# Fitting an antibody Fv to a DUF1805 domain-containing protein

The surface this antibody covers lies mainly on helices near the C-terminus of a DUF1805 domain-containing protein. It mixes hydrophobic and charged side chains and extends onto neighboring loops.

Target sequence: MVRVIPLQIEAWSAVGVEVILPKTTLLAITAGDGYIMCGALDVQLLNEKLKDRHIIAGRAVGVRTLQQLLDAPLESVTDAAEAIGIKVGMSGQEAICILAKAAS

Starting antibody: VH: EVQLLESGGGLEQPGGSLRLSCVVSGFTLSEYPMNWVRQAPGKGLEWVAIIRRNGGNTYHADSVKGRFTISRDDSKNTLFLQMNNLRAEDTAVYYCTTGTLPPGPLEGAFWGQGTLVTVSS VL: DIVMTQSPLSLPVSPGEPASISCRSTQSFVGSTVIFIDWYLQKPGQSPQLLIYLVSNRASGVPDRFSGSGSGTYFTLKISRVEAEDFGVYYCVQTSQYPYTFGQGTKLEIK

Backbone model:
């Protein structure tokens, strides 16, 4: 099952996505030109094999809900995310605000 | 290579009008927010207006609201500032700029060289 | 409107010495998720160039002798060792809410 949930974070709009699979739920939140995702995101792949796409993304581990994804510190970020000020240790909510501002 | 080139400045009388242009190359204008910032001679920087990317919401400083209008023509990769009912205090160099956050693949904030507007009777 | 006030307005310094410039806002950014405070350098006869964004991040190509910090209402740009190319006018700006507002500038000049 796929759920698409509009989110409002301070002045910023984002879209939450839940993909409910057998024994796992994939979580993502997108704003502007980037996204944050649960631990299933392969950040190293994005940086190495898909480098020329300049994918702006971060992941948080140990999250089971969209709210937890917003609250959790990012464990890893792509090089393109770091280039706009999204850093490891930053909350998912902080990253979403930066993504939305950069695109606004 | 990114370039921003302002034009359309000049001498005008109070109450007159000018239209500034900023021709952009090296990126697609509609993918980035664009700003006008001005600097009166010997003075600091003053933000004038912004047009947001895609869909194009605009915001203007109170000192110019109702008189100036930011706009863009994506087919010509050109940003505009329509300046009506000019006043002496509008005398400044006008810069176009991509804004304060570095855009993703551009890796920087870019500014034009500026165009001088002089409003004098 | 948020007013940004810089201090000092003029800062004479010899090459090789440190420099520190402050910027104070009339509105606290405590409680904001992200603080949109940036720093620019305008060298004589040139357009402004971005140095620091989001309080503390160096823009691409900016040397590590530049650093930014701050929170609440008080923000600082530091140069650990001033070099000849660093002279000019430094501006802070807030882009958290409209209208965007610049500080009045700090002229870094040779002592």
């Amino acid at each position: 099952m796929v759920r698409v949930i509009p989110l409002q974070i301070e002045a910023w709009s984002a879209v939450g996505v839940e993909v409910i699979l057998p024994k796992t739920t994939l979580l993502a939140i997108t704003a502007g030109d980037g996204y944050i995702m649960c631990g299933a995101l392969d950040v190293q792949l994005l940086n190495e094999k898909l480098k020329d796409r300049h994918i702006i993304a971060g992941r948080a581990v140990g999250v089971r809900t969209l709210q937890q994804l917003l609250d959790a510190p990012l464990e890893s970020v792509t090089d393109a995310a770091e280039a706009i000020g999204i850093k490891v240790g930053m909350s998912g909510q902080e990253a979403i605000c930066i993504l939305a501002k950069a695109a606004s | 290579e990114v370039q921003l080139l302002e034009s359309g400045g000049g001498l005008e009388q109070p109450g007159g009008s000018l239209r500034l242009s900023c021709v952009v190359s090296g990126f697609t204008l509609s993918e980035y927010p664009m700003n006008w910032v001005r600097q009166a001679p010997g003075k600091g920087l003053e933000w004038v207006a912004i047009i947001r990317r895609n869909g194009g919401n605009t915001y203007h400083a109170d000192s110019v609201k109702g008189r100036f209008t930011i706009s863009r023509d994506d087919s010509k990769n050109t940003l505009f500032l329509q300046m009506n009912n000019l006043r002496a205090e509008d005398t400044a160099v006008y810069y176009c700029t991509t804004g304060t956050l570095p855009p993703g693949p551009l890796e920087g904030a870019f500014w034009g060289q500026g165009t001088l507007v002089t409003v004098s009777s | 409107d948020i007013v940004m006030t810089q201090s000092p307005l003029s800062l004479p310094v010899s090459p090789g010495e440190p420099a520190s410039i402050s910027c104070r806002s009339t509105q606290s950014f405590v409680g904001s998720t992200v603080i949109f405070i940036d720093w620019y350098l305008q060298k004589p006869g040139q357009s402004p160039q971005l140095l620091i964004y989001l309080v503390s991040n160096r823009a691409s190509g900016v040397p590590d002798r530049f650093s930014g910090s701050g929170s609440g209402t008080y923000f600082t740009l530091k140069i650990s060792r001033v070099e000849a190319e660093d002279f000019g006018v430094y501006y802070c700006v807030q882009t958290s809410q409209y209208p965007y507002t610049f500080g009045q500038g700090t002229k870094l000049e040779i002592k």

HC and LC mark the antibody's heavy and light chains, each numbered sequentially. All structures and binding outcomes here are computed rather than measured.

At the start, HC Arg53 forms a salt bridge with target Asp33, while the light chain covers target Ile84, Ile98 and Lys101.

## HC Lys52, Ser100 and Gln107

How would lysine in place of HC Arg52, serine in place of HC Thr100 and glutamine in place of HC Glu107 change the interaction? They are predicted to strengthen it, making this variant the current lead.

HC Lys52 still touches target Ser104 but loses arginine's hydrogen bond to its backbone. Neutral HC Gln107 gains contact with target Ala83, and LC Tyr53 adds a hydrogen bond to the target's Gly85 backbone. HC position 100 makes no lasting contact either way. No single replacement can be credited.

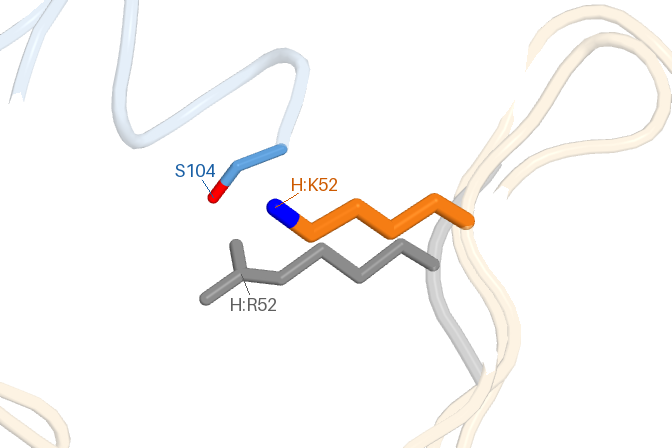
Lysine (orange) in place of HC Arg52 (gray), beside target Ser104 (blue). Dashes in these pictures mark polar contacts in a single prediction; the text counts only contacts that most of the models share.

## HC Phe53 and Tyr107

What is the net effect of phenylalanine in place of HC Arg53 and tyrosine in place of HC Gln107? A large loss in predicted binding.

HC Phe53 touches target Asp33, Ala102 and Ala103 but cannot form the salt bridge, a plausible cost. HC Tyr107 keeps the contact with target Ala83. The antibody also shifts, separating HC Pro33 from target Ser104 and breaking LC Tyr53's hydrogen bond to target Ala83.

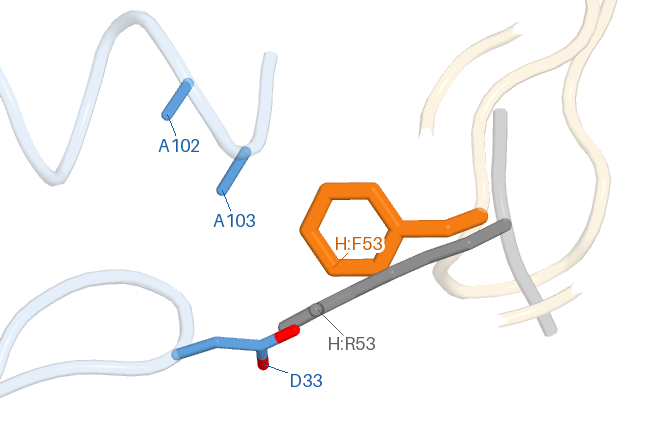
Phenylalanine in place of HC Arg53 near target Asp33, Ala102 and Ala103, with the old binder overlaid on the new pose.

## HC Lys103 and His105

Can a variant with lysine in place of HC Pro103 and histidine in place of HC Pro105 out-bind the current lead? No, it is predicted to fall short.

HC Lys103 trades proline's packing against target Asp33 and Ala102 for a hydrogen bond to the latter's backbone. HC His105 still meets target His54. Removing both prolines may loosen this loop, CDR-H3.

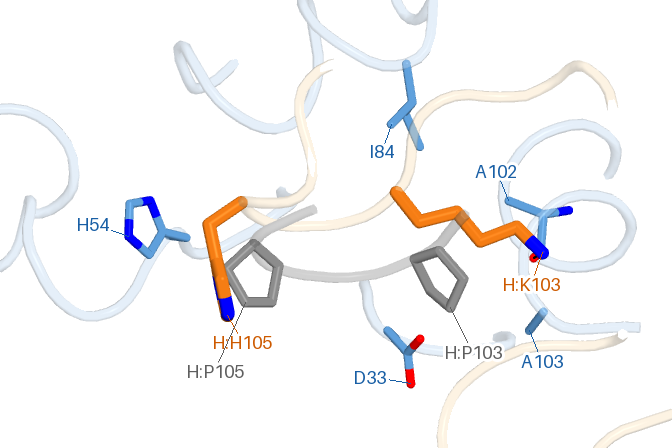
Lysine and histidine in place of HC Pro103 and Pro105, with target Asp33, His54, Ile84, Ala102 and Ala103.

## HC Asn99 and LC Leu30

Would asparagine in place of HC Gly99 and leucine in place of LC Val30 compromise the antibody's hold? Unlikely; the modelled hold tightens, and both are carried forward.

Where glycine has no stable contact, asparagine's amide can reach the backbone of target Ser104, and a hydrogen bond forms. LC position 30 stays off the target. The new bond is a reasonable explanation, though this step does not isolate it.

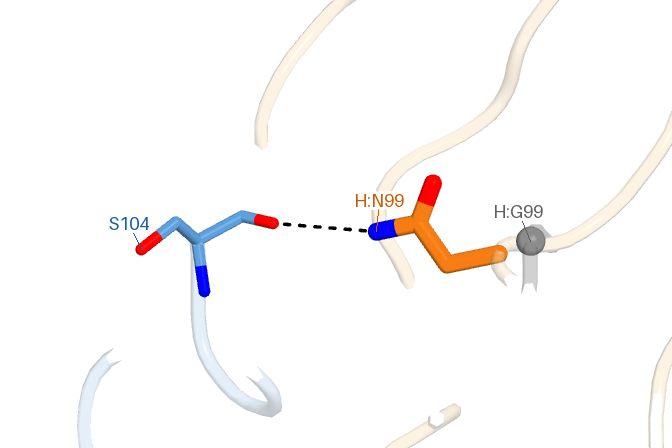
Asparagine in place of HC Gly99, beside target Ser104.

## HC Ile53 and Met104

How would you describe the impact of isoleucine in place of HC Arg53 and methionine in place of HC Gly104? Strongly negative, by prediction.

Glycine only grazes target Ile56, whereas methionine settles against target His54, Ile56 and Ala80. HC Ile53 keeps touching target Ala103, but the salt bridge disappears, as does HC Asn99's hydrogen bond. Added packing apparently cannot repay those polar losses.

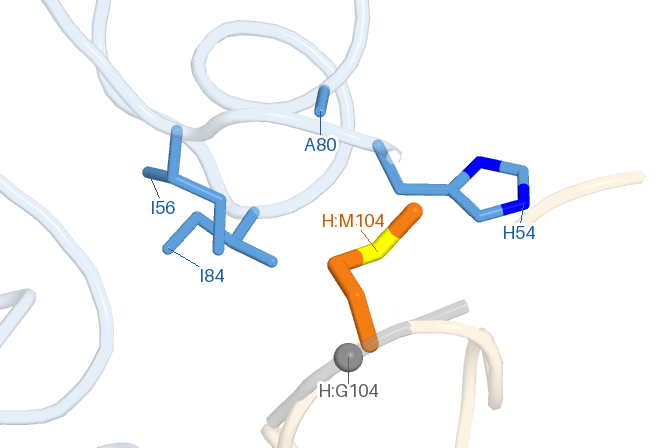
Methionine in place of HC Gly104, with target His54, Ile56, Ala80 and Ile84.

## HC Tyr101 and LC Arg57

How would tyrosine in place of HC Leu101 and arginine in place of LC Asn57 change the interaction? They are expected to weaken it.

Leucine touches target Ile84 and Ala102; tyrosine keeps only the former. Arginine brings a positive charge beside target Lys87, which asparagine merely brushes. LC Tyr53 also loses its contacts with target Ala83 and Ile84. Either replacement could be responsible.

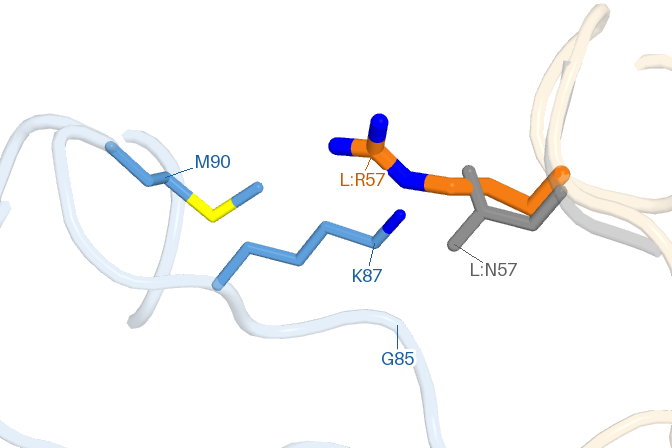
Arginine in place of LC Asn57, with target Gly85, Lys87 and Met90.

## LC Asn96

What is the net effect of asparagine in place of LC Ser96? Essentially none is predicted, and the current lead stays.

Neither small polar residue engages the target consistently, which probably explains the tie.

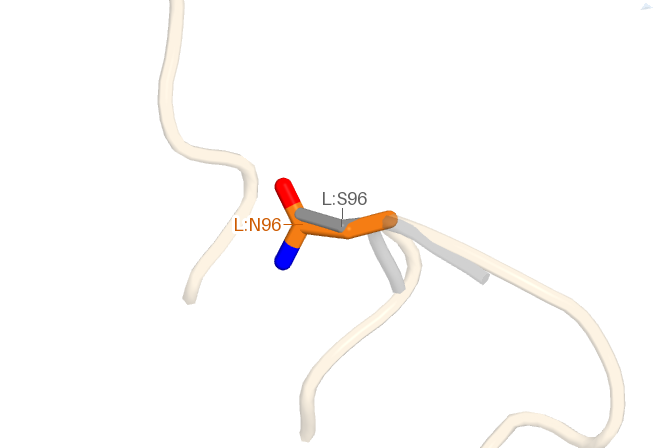
Asparagine in place of LC Ser96, with no target residue close enough to show.

## LC Arg57 alone

Can a variant with only arginine in place of LC Asn57 out-bind the current lead? No, its computed binding is weaker.

A glancing contact with target Gly85 and Lys87 again becomes close contact with that lysine. This step isolates the replacement, and repulsion between positive charges is the likely cause.

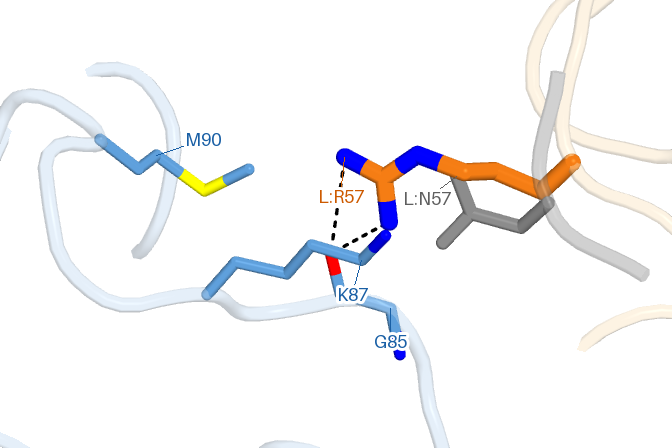
Arginine alone in place of LC Asn57, near target Gly85, Lys87 and Met90.

## LC Val53

Would valine in place of LC Tyr53 compromise the hold? Yes, a weaker hold is predicted.

This framework tyrosine lies against target Ile84 and Gly85 and hydrogen-bonds to the backbone of target Ala83. Valine keeps none of this, presumably because it is short and lacks a hydroxyl.

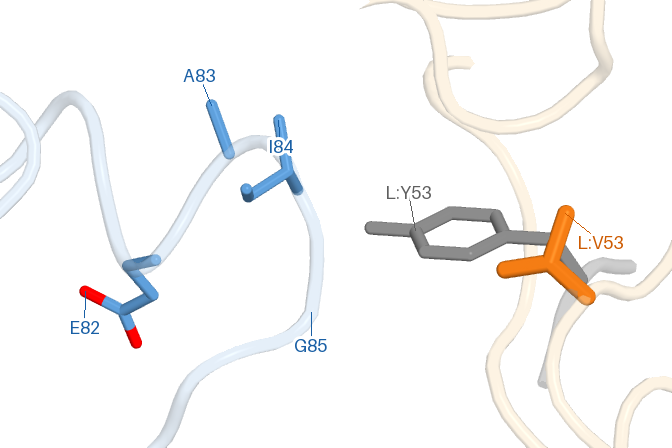
Valine in place of LC Tyr53, with target Glu82, Ala83, Ile84 and Gly85.

## HC Tyr33

How would you describe the impact of tyrosine in place of HC Pro33? Sharply negative for predicted binding.

Proline rests against the target's last residue, Ser104. A bulky ring may not fit there, but the variant cannot be placed reliably, so its contacts are unknown.

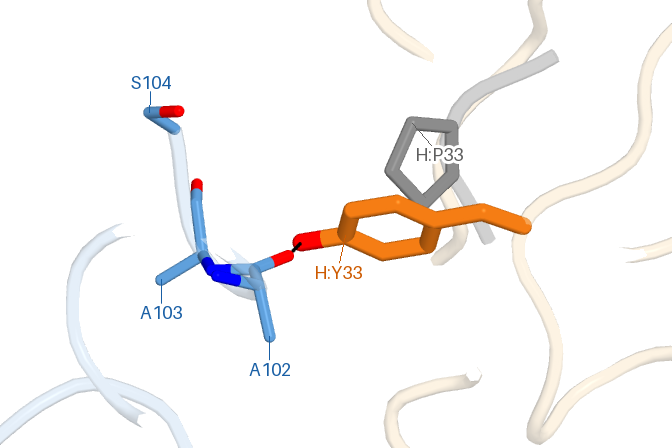
Tyrosine in place of HC Pro33, with target Ala102, Ala103 and Ser104.

## LC Leu36

How would leucine in place of LC Phe36 change the interaction? It is predicted to weaken it greatly.

Phenylalanine lies against target Lys101, and an aromatic face suits both lysine's hydrocarbon stem and its charge. Leucine yields no dependable binding arrangement, suggesting that hydrophobicity alone is insufficient.

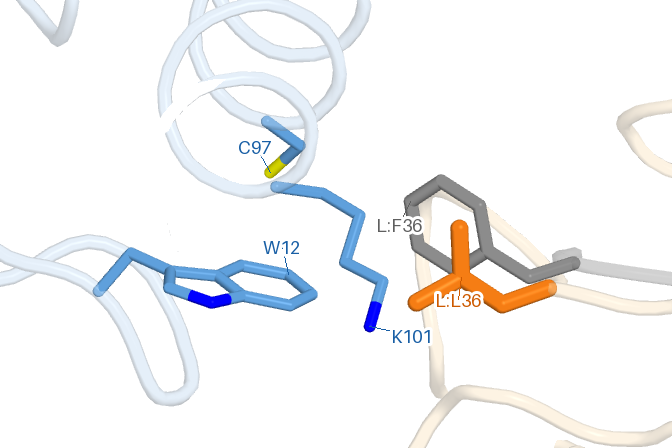
Leucine in place of LC Phe36, with target Trp12, Cys97 and Lys101.

## HC Leu53 and LC Asp32

What is the net effect of leucine in place of HC Arg53 and aspartate in place of LC Ser32? A large computed loss in binding.

Leucine cannot pair with target Asp33, and aspartate might repel target Glu10, which serine only skims. Both explanations are tentative because the complex's geometry becomes uncertain.

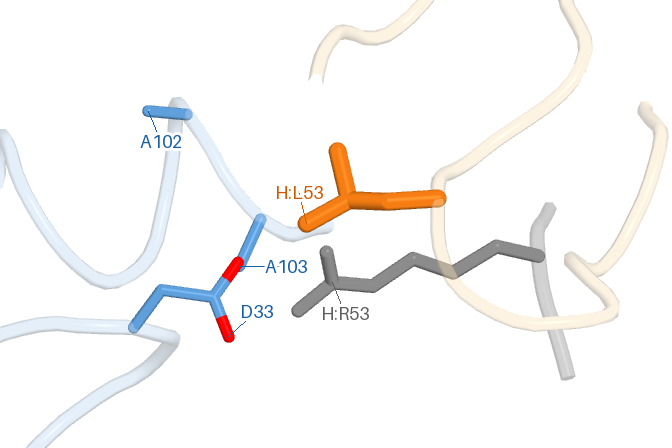
Leucine in place of HC Arg53, with target Asp33, Ala102 and Ala103.

## LC Gln36

Can a variant with glutamine in place of LC Phe36 out-bind the current lead? No, it is predicted to fall far short.

The ring against target Lys101 is removed again, and no trustworthy placement emerges. With both polar and aliphatic substitutes faring poorly, the ring itself seems important.

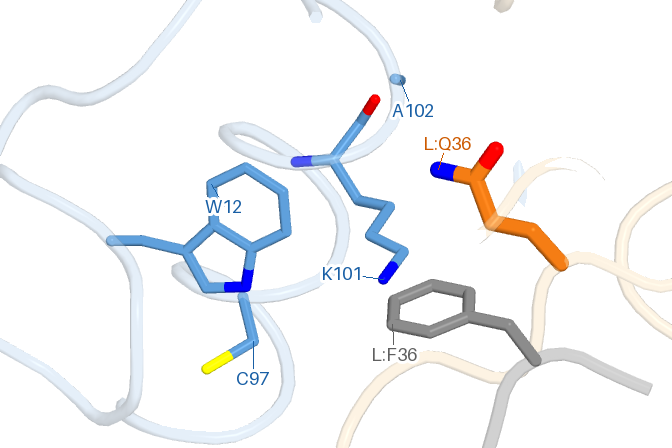
Glutamine in place of LC Phe36, with target Trp12, Cys97, Lys101 and Ala102.

## HC Leu102

Would leucine in place of HC Pro102 compromise the hold? Unlikely; the predicted hold tightens, and this becomes the current lead.

Both residues only brush target Ile84 and Ala102. Nearby, HC Leu101 exchanges target Ile84 for Lys101, HC Pro103 leaves target Ala102, and LC Tyr53 loses its packing against target Gly85. These shifts do not clearly explain the gain.

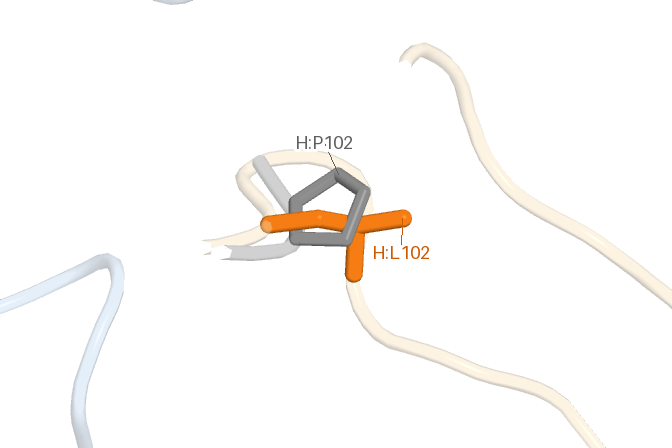
Leucine in place of HC Pro102, with no target residue close enough to show.

## HC Ser52, HC Tyr53 and LC Lys33

How would you describe the impact of serine in place of HC Lys52, tyrosine in place of HC Arg53 and lysine in place of LC Thr33? Strongly negative, as modelled.

The original heavy-chain pair engages target Asp33, Ala103 and Ser104. LC Thr33 hydrogen-bonds to target Glu10 and Gln93 and touches target Glu94 and Cys97. Both patches are probably disrupted, though the new contacts cannot be established.

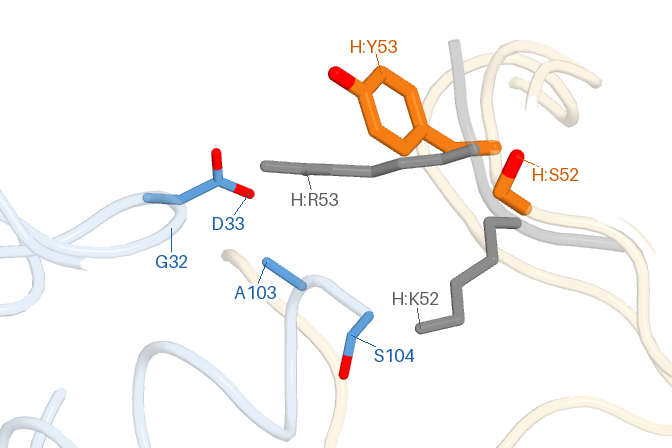
Serine and tyrosine in place of HC Lys52 and Arg53, overlaid on the earlier pose, with target Gly32, Asp33, Ala103 and Ser104.

## The resulting design and what this target wants

The best design carries HC Lys52, Asn99, Ser100, Leu102 and Gln107, plus LC Leu30. Its predicted binding is far better than the starting antibody's, with moderate confidence in the modelled interface.

Final sequence: VH: EVQLLESGGGLEQPGGSLRLSCVVSGFTLSEYPMNWVRQAPGKGLEWVAIIKRNGGNTYHADSVKGRFTISRDDSKNTLFLQMNNLRAEDTAVYYCTTNSLLPGPLQGAFWGQGTLVTVSS VL: DIVMTQSPLSLPVSPGEPASISCRSTQSFLGSTVIFIDWYLQKPGQSPQLLIYLVSNRASGVPDRFSGSGSGTYFTLKISRVEAEDFGVYYCVQTSQYPYTFGQGTKLEIK

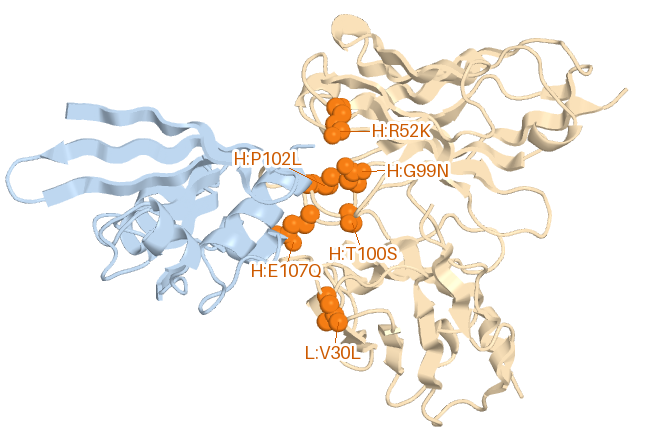
The final complex, with the target pale blue, the antibody pale orange and the changed side chains as orange spheres.

On the heavy chain, the predictions favor arginine at position 53 opposite target Asp33. Every variant lacking it fares far worse, although each carries other replacements too. Around target Ser104, they favor compact HC Pro33 and, less certainly, hydrogen-bonding HC Asn99. In CDR-H3, they prefer leucine to proline at position 102, but prefer the prolines at 103 and 105 to a lysine and histidine pair.

On the light chain, they favor aromatic residues: LC Phe36 against target Lys101 and Trp12, and LC Tyr53 against target Ala83 and Ile84. The best design also retains hydrogen bonds from LC Thr33 to target Glu10 and Gln93 and from LC Thr95 and Tyr100 to target Lys101, with hydrophobic LC Val34 and Leu54 covering target Ile98. None of these is tested individually.

The predictions argue against placing positive charge beside target Lys87, putting a bulky ring at HC position 33, or giving up the salt bridge for extra hydrophobic contact.